# A minibinder against a barnacle mannose-binding protein

The starting design is an 89-residue minibinder that sets three helices and a small sheet against mannose-binding protein from Amphibalanus amphitrite.

Starting design: EKNIFELMATLSLDELEKELLKRAEEREKEIEEKKKKGELDEEKYGNVLILKGDDGKYYFLLLKKKGIKIPLKKFIDEVLEAVRKAREQ

Target: MLIPDWLALTDGECFLPLVPPFSSMDADEAVQTCHFFGADVTLPEVLSAPSQERVHLLTGGNSAWLGLRRANSSSPWLWQGGRPANYTHWRDGQPYDTNGRDCVAMDRDGYWSNVDCNSYNYFVICYYKLA

A model of the two together, with the target as the first chain:
Amino acid sequence: MLIPDWLALTDGECFLPLVPPFSSMDADEAVQTCHFFGADVTLPEVLSAPSQERVHLLTGGNSAWLGLRRANSSSPWLWQGGRPANYTHWRDGQPYDTNGRDCVAMDRDGYWSNVDCNSYNYFVICYYKLA
Amino acid sequence: EKNIFELMATLSLDELEKELLKRAEEREKEIEEKKKKGELDEEKYGNVLILKGDDGKYYFLLLKKKGIKIPLKKFIDEVLEAVRKAREQ
């Protein structure tokens, strides 16, 4: 069984970029949309520099949701699967401690910004990592 | 149950489309049954439901966005096009 190369398989990682109008979804809506494709399909985990480069390519020069969240400004950043963020690509000075910026987007230039989970100007890329 | 990436490795485009439409029907029925029982927790669905419109087609319903409906066919067509392009490589 072969997974197509266009999915940017790095260490068994699979990506499916969605196009507009799906930039109208906040973070929770994006996660649920990805779950349509499978209970274990969610927003991207960026676990390494190769994964970072692949996700950035797939955004096509747009901002996109990442699957990184925290419960509040005092909580650790966790990927959707519960794994702590060891690899990061934060914009200088981020993450901010600001209340209500507990989700993460990859900016157009590839750097990460913490943002309001209720924002809706981000592309959706669905993600699955092979076990 | 296999996710989309596992299915993309084995199914024809027609089979993949049928499977995604079947999942839409199953999810819509699940949601309707929970609504009838008063057991639907919209937040556990990220405030995104699947419904069948009067036209017989399926939609994502964005509850927090005044019930904006997005055709599920658009997601399916996007996936089918991506698979088609990958197979031509």

Near the binder's N-terminus, I4 lies against target F37, and F5 sits among target C14, F15, L16, V41 and Y128. The second helix and the sheet meet the target helix bearing E29, T33 and F36, while the third helix runs past target F22, L18 and W6.

All structures and binding outcomes here are computed predictions, not laboratory measurements. Each variant makes one mutation in the best binder so far, called the reference.

## The N-terminus and the helices

Does I4D compromise recognition of the target? Yes, predicted recognition is severely compromised. I4, in the first helix, rests on target F37 and shares a backbone hydrogen bond with it. With aspartate, the binder has no reliable placement, probably because a charge suits this aromatic neighbor poorly.

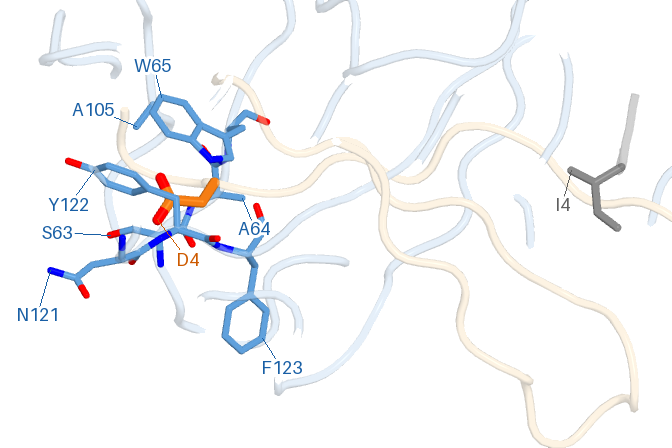
I4D overlaid on the reference pose, with the old side chain gray, the new one orange and target residues including W65, Y122 and F123 blue. Only one of the repeated predictions is pictured each time, with dashes for its possible hydrogen bonds; the description keeps to bonds found in a majority of the models.

How is A24P expected to bind relative to the reference? Binding is likely to be greatly impaired. A24, in the second helix, touches target F36, and the variant finds no convincing pose. Proline lacks the amide hydrogen a helix needs, so it may distort this segment.

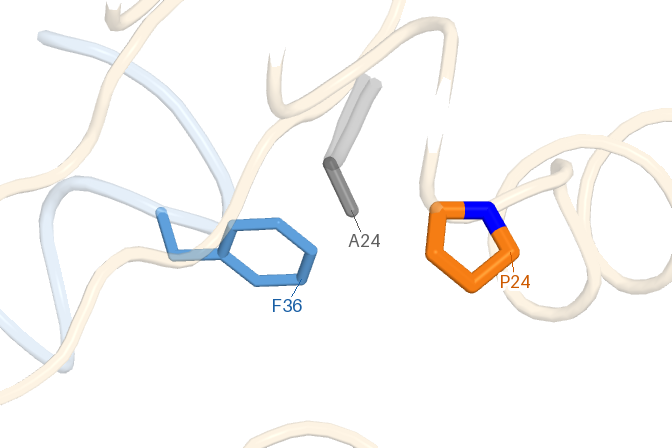
A24P overlaid on the reference pose, beside target F36.

Does N3A reduce binding to the target? Yes, it reduces predicted binding. Binder N3, in the opening loop, hydrogen-bonds to target D40 and touches target V41 and Y128. Alanine keeps only Y128. Binder R23 and R27 gain hydrogen bonds to the target backbone, which apparently fail to compensate.

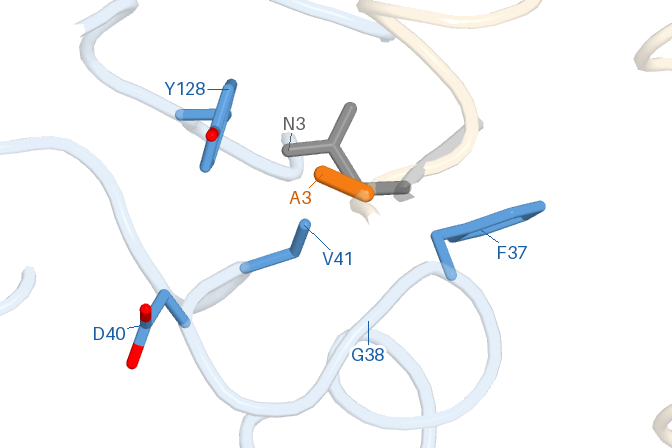
N3A with target D40, V41 and Y128.

Does I4Y make this a weaker binder? Yes, it is predicted to be weaker. Tyrosine retains both the backbone hydrogen bond and the packing with target F37, so the contacts do not explain the decline. The larger ring may simply fit less comfortably.

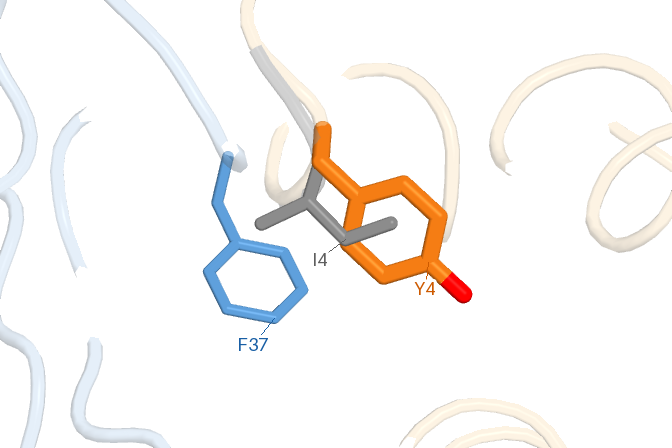
I4Y beside target F37.

Does V83E compromise recognition? Yes, modelled recognition suffers badly. V83, in the third helix, only grazes target W6, yet glutamate leaves the binder without a dependable pose. A charge may disturb the binder's own packing or its approach to this nonpolar patch.

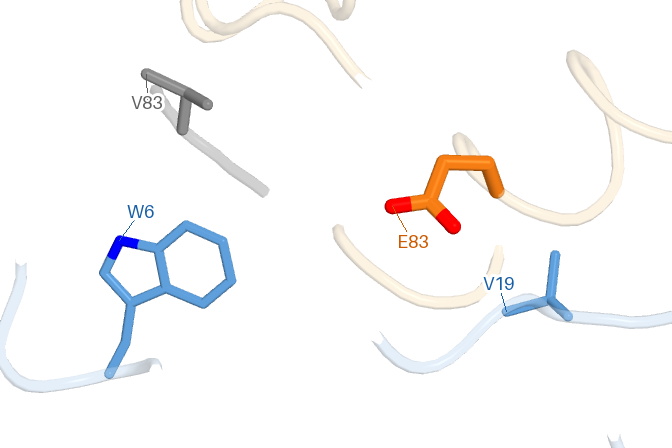
V83E overlaid on the reference pose, with target W6 and V19.

What is the expected outcome of K2R? Binding is likely comparable to the reference. Neither side chain makes a lasting target contact from this loop position, and the positive charge is conserved. Elsewhere, binder R87 replaces A82 against target W6. The mutation is not kept.

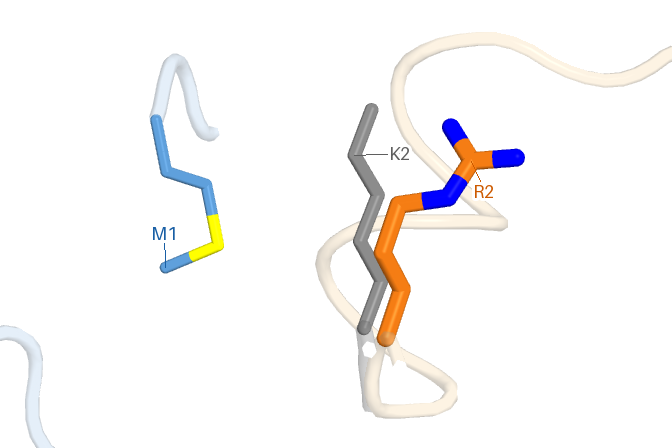
K2R with target M1.

Does L20N reduce binding? Yes, predicted binding falls sharply. L20, in the second helix, lies at the edge of target F36 and F37, and the variant cannot be placed with confidence. Leucine may support the hydrophobic core behind the interface, a role ill suited to polar asparagine.

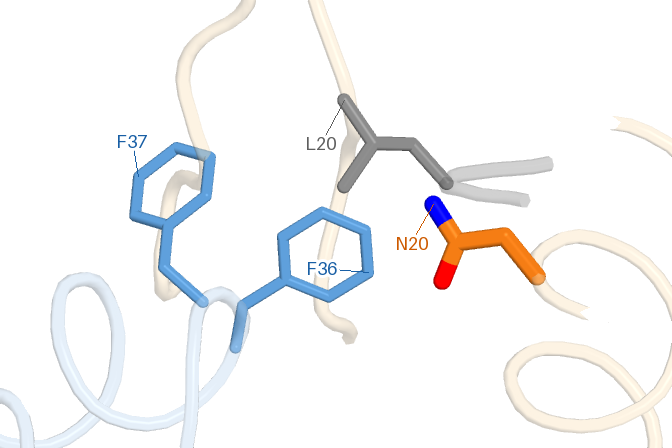
L20N overlaid on the reference pose, near target F36 and F37.

## The polar rim

Does E78N make this a weaker binder? No, it is predicted to be a stronger one. E78, in the third helix, lies against target L18 and V19 and hydrogen-bonds to the V19 backbone. Asparagine keeps the bond without the packing, while binder E6 picks up target M1. A neutral amide may suit this largely nonpolar target loop better than a charge. This variant becomes the reference.

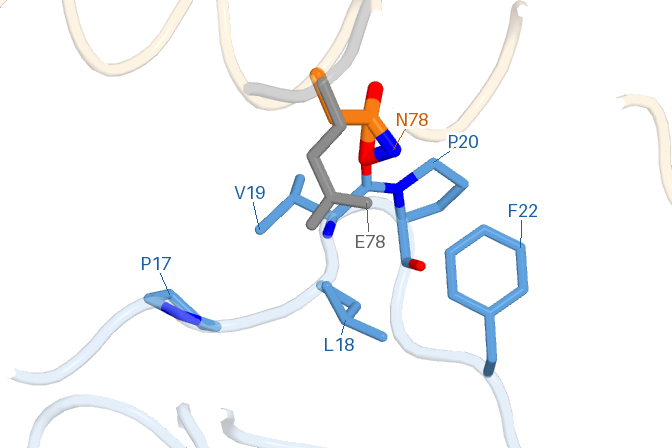
E78N along target L18, V19 and P20.

Does K65Q compromise recognition? No, computed recognition is essentially unaffected. From a binder loop, K65 forms a salt bridge with target E29 and leans on target Y120. Glutamine keeps both partners, with a hydrogen bond replacing the salt bridge, so the charge seems dispensable. The reference retains K65.

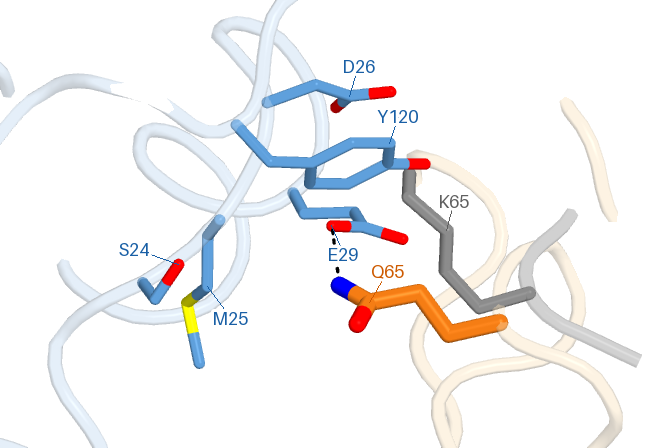
K65Q with target D26, E29 and Y120.

## The pocket, the sheet and their surroundings

How should F5L compare with the reference? Binding is likely to be much poorer. In the reference, binder F5 contacts target I3, L7, C14, F15, L16, V41 and Y128. Leucine no longer reaches I3, L7 or F15, and binder F60 and L72 lose target T33 and F36, respectively. The pocket appears to need a large aromatic ring.

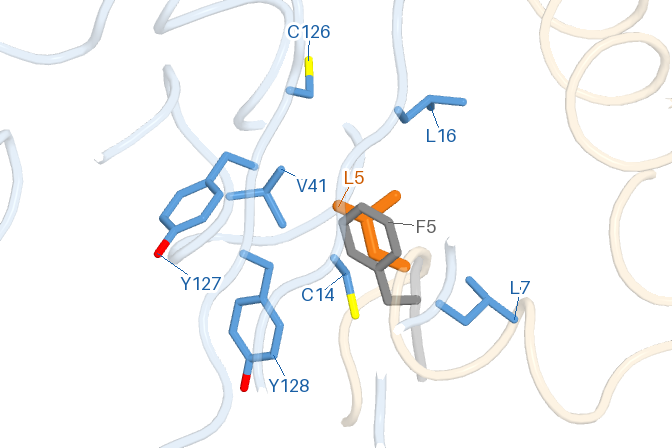
F5L among target L7, C14, L16, V41 and Y128.

Does F60H reduce binding? Yes, modelled binding drops. F60, on the second strand, covers target T33 and F36, whereas histidine only brushes target M25 and T33. The salt bridge from binder K65 to target E29 also disappears. A smaller, more polar ring probably matches this surface less well.

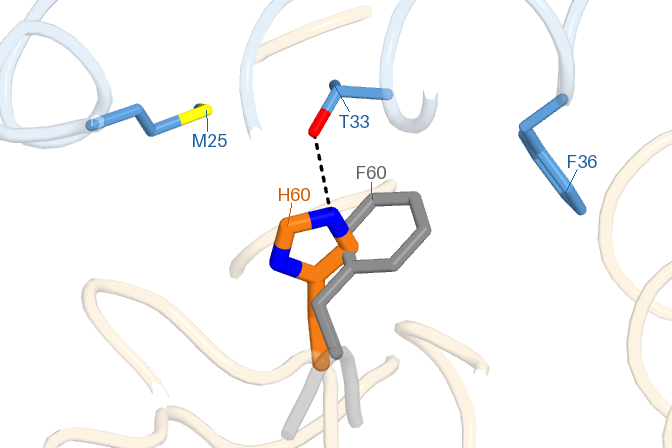
F60H with target M25, T33 and F36.

Does K74F weaken the binder? Yes, weaker binding is expected. K74, in the third helix, lies along target P20 and F22; phenylalanine contacts target V19 and F22 instead, and binder E6 loses target M1. These small shifts offer no clear explanation, but extra hydrophobic surface does not guarantee a gain.

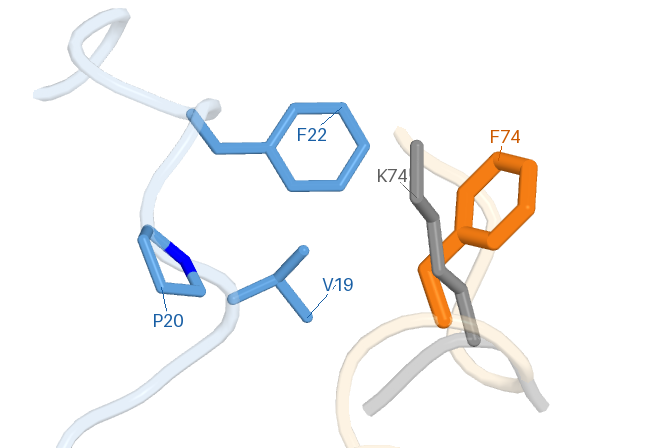
K74F beside target V19, P20 and F22.

Does L62I compromise recognition? No, predicted recognition stays about the same. L62, on the second strand, touches target M25, while isoleucine has no consistent partner. Binder F60 and K64 also lose contacts, perhaps offset as binder E43 and N47 gain hydrogen bonds with target Q32. The reference keeps leucine.

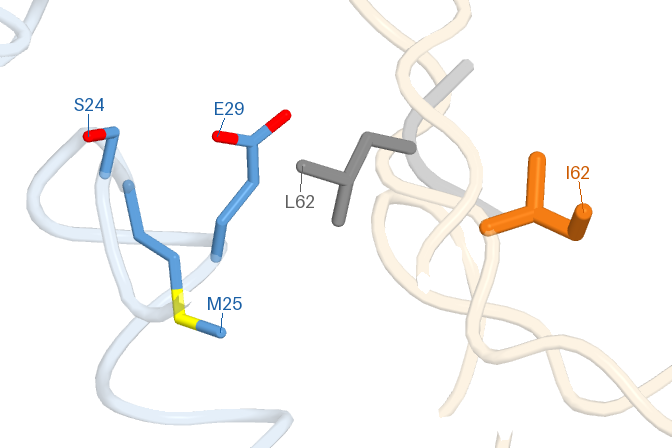
L62I with target S24, M25 and E29.

What outcome is expected for N3V? Binding is likely impaired relative to the reference. Like alanine, valine keeps target Y128 but gives up target V41 and the hydrogen bond to target D40. Binder F5 also shifts its contacts. Together, the two variants suggest that this position prefers asparagine's polar amide to a small nonpolar group.

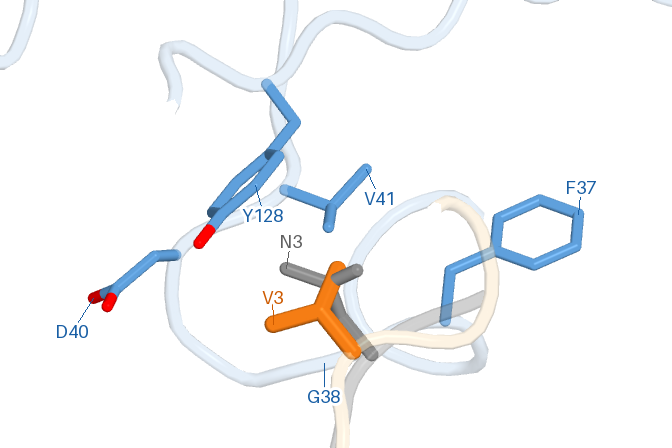
N3V with target D40, V41 and Y128.

## The C-terminal helix

Does A82I reduce binding? No, it increases predicted binding. In the reference, binder A82 scarcely reaches target L16. Isoleucine extends from the third helix to rest on target P17, plausibly filling a nonpolar gap. The mutation joins E78N in the new reference.

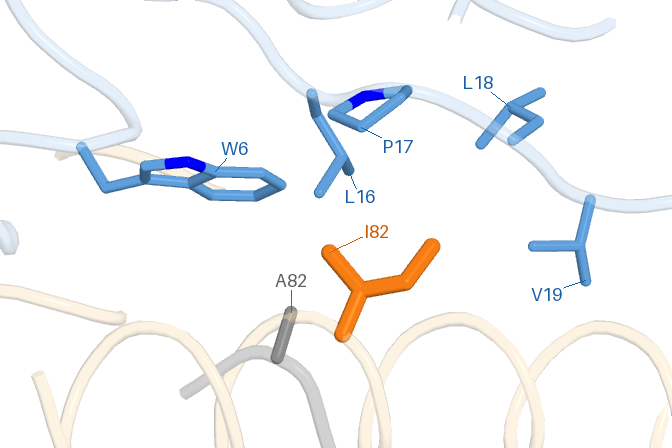
A82I with target W6, L16 and P17.

Does R87I make this a weaker binder? Yes, far weaker in the prediction. R87, near the end of the third helix, only skims target P4, and isoleucine makes no stable contact. Farther away, binder R23 loses its packing on target F36 and its hydrogen bonds to the target backbone at F36 and F37. The effect may therefore be indirect, through a change in how the binder sits.

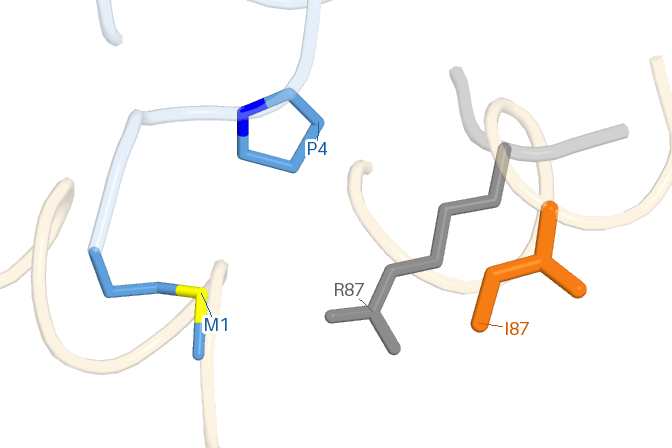
R87I with target M1 and P4.

## The pocket and the edges of the sheet

Does F5W compromise recognition? No, predicted recognition holds. Tryptophan keeps the pocket contacts of binder F5, adds target Y127 and hydrogen-bonds to the backbone of target F15, while binder N3, R23 and A86 lose contacts. Alongside F5L, this supports a preference for large aromatics. With no clear gain, the reference keeps phenylalanine.

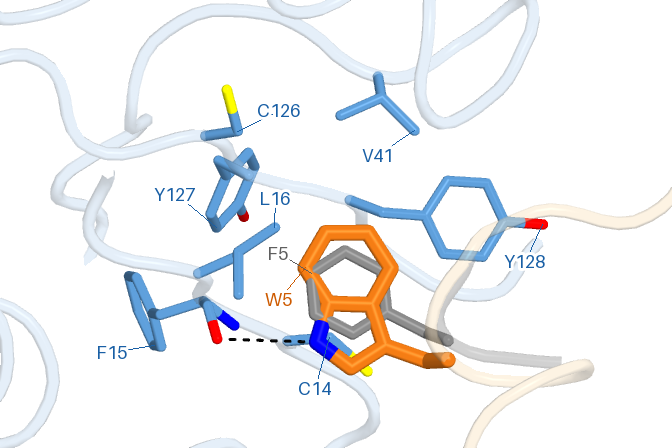
F5W among target F15, L16, V41, Y127 and Y128.

How is I70T expected to fare against the reference? Binding is likely to be heavily impaired. I70, on the third strand, lightly touches target P21, F22 and M25. Threonine settles against F22, but binder R23 again loses its hold on target F36 and F37. The local contacts do not explain so large a drop; the hydroxyl may unsettle the binder's own packing.

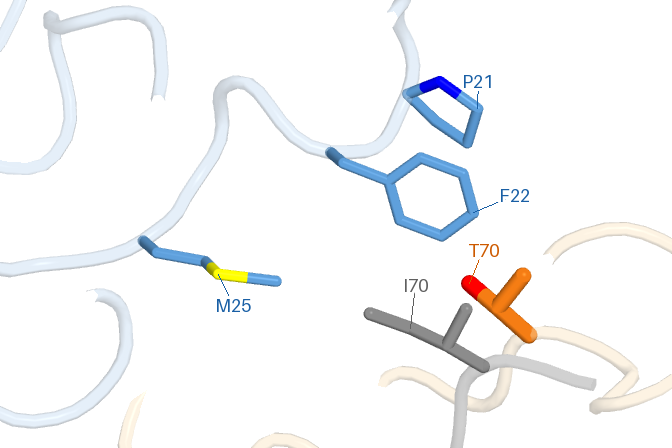
I70T with target P21, F22 and M25.

Does G46S reduce binding? Yes, computed binding is greatly reduced. G46, in a binder loop, just meets target D28, E29 and Q32. Serine retains only a glancing contact with Q32, and binder R23 loses its hydrogen bond to target F37. The loop may need a backbone shape that favors glycine, though the contacts cannot establish this.

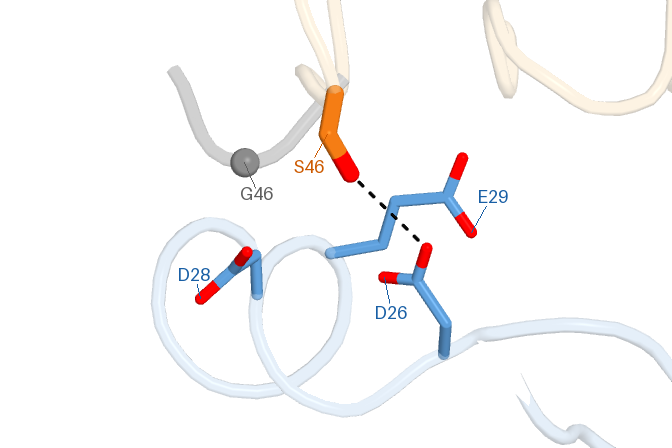
G46S with the reference binder overlaid on the variant's pose, near target D26, D28 and E29.

## The whole interface

The best design carries E78N+A82I and is predicted to bind far better than the starting design.

Final design: EKNIFELMATLSLDELEKELLKRAEEREKEIEEKKKKGELDEEKYGNVLILKGDDGKYYFLLLKKKGIKIPLKKFIDNVLEIVRKAREQ

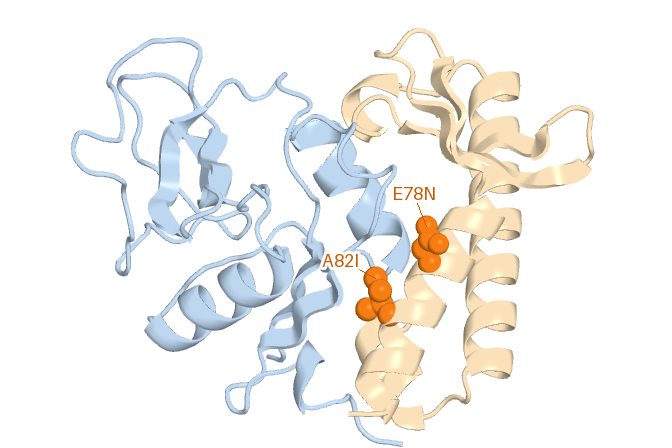
The final complex, with the target pale blue, the binder pale orange and the E78N+A82I side chains as orange spheres.

The predictions favor a binder that covers target F36 and F37 with nonpolar side chains, here I4, L20, A24, F60 and F75, with binder I4 and R23 adding hydrogen bonds to the target backbone. They also favor phenylalanine or tryptophan at binder position 5, in the pocket around target L16, V41 and Y128.

Along target P17 to P20, the preferred binder residues are a neutral asparagine at 78, which in the final design touches target V19 and bonds to the P20 backbone, and isoleucine at 82. Asparagine is also preferred at binder position 3, while positions 2, 62 and 65 tolerate the modest changes tried.

In the binder, the predictions argue against acidic residues at 4 and 83, more polar ones at 20, 60 and 70, proline at 24, and aromatic replacements at 4 and 74. They also favor keeping G46 and R87, even though neither makes much direct contact with the target.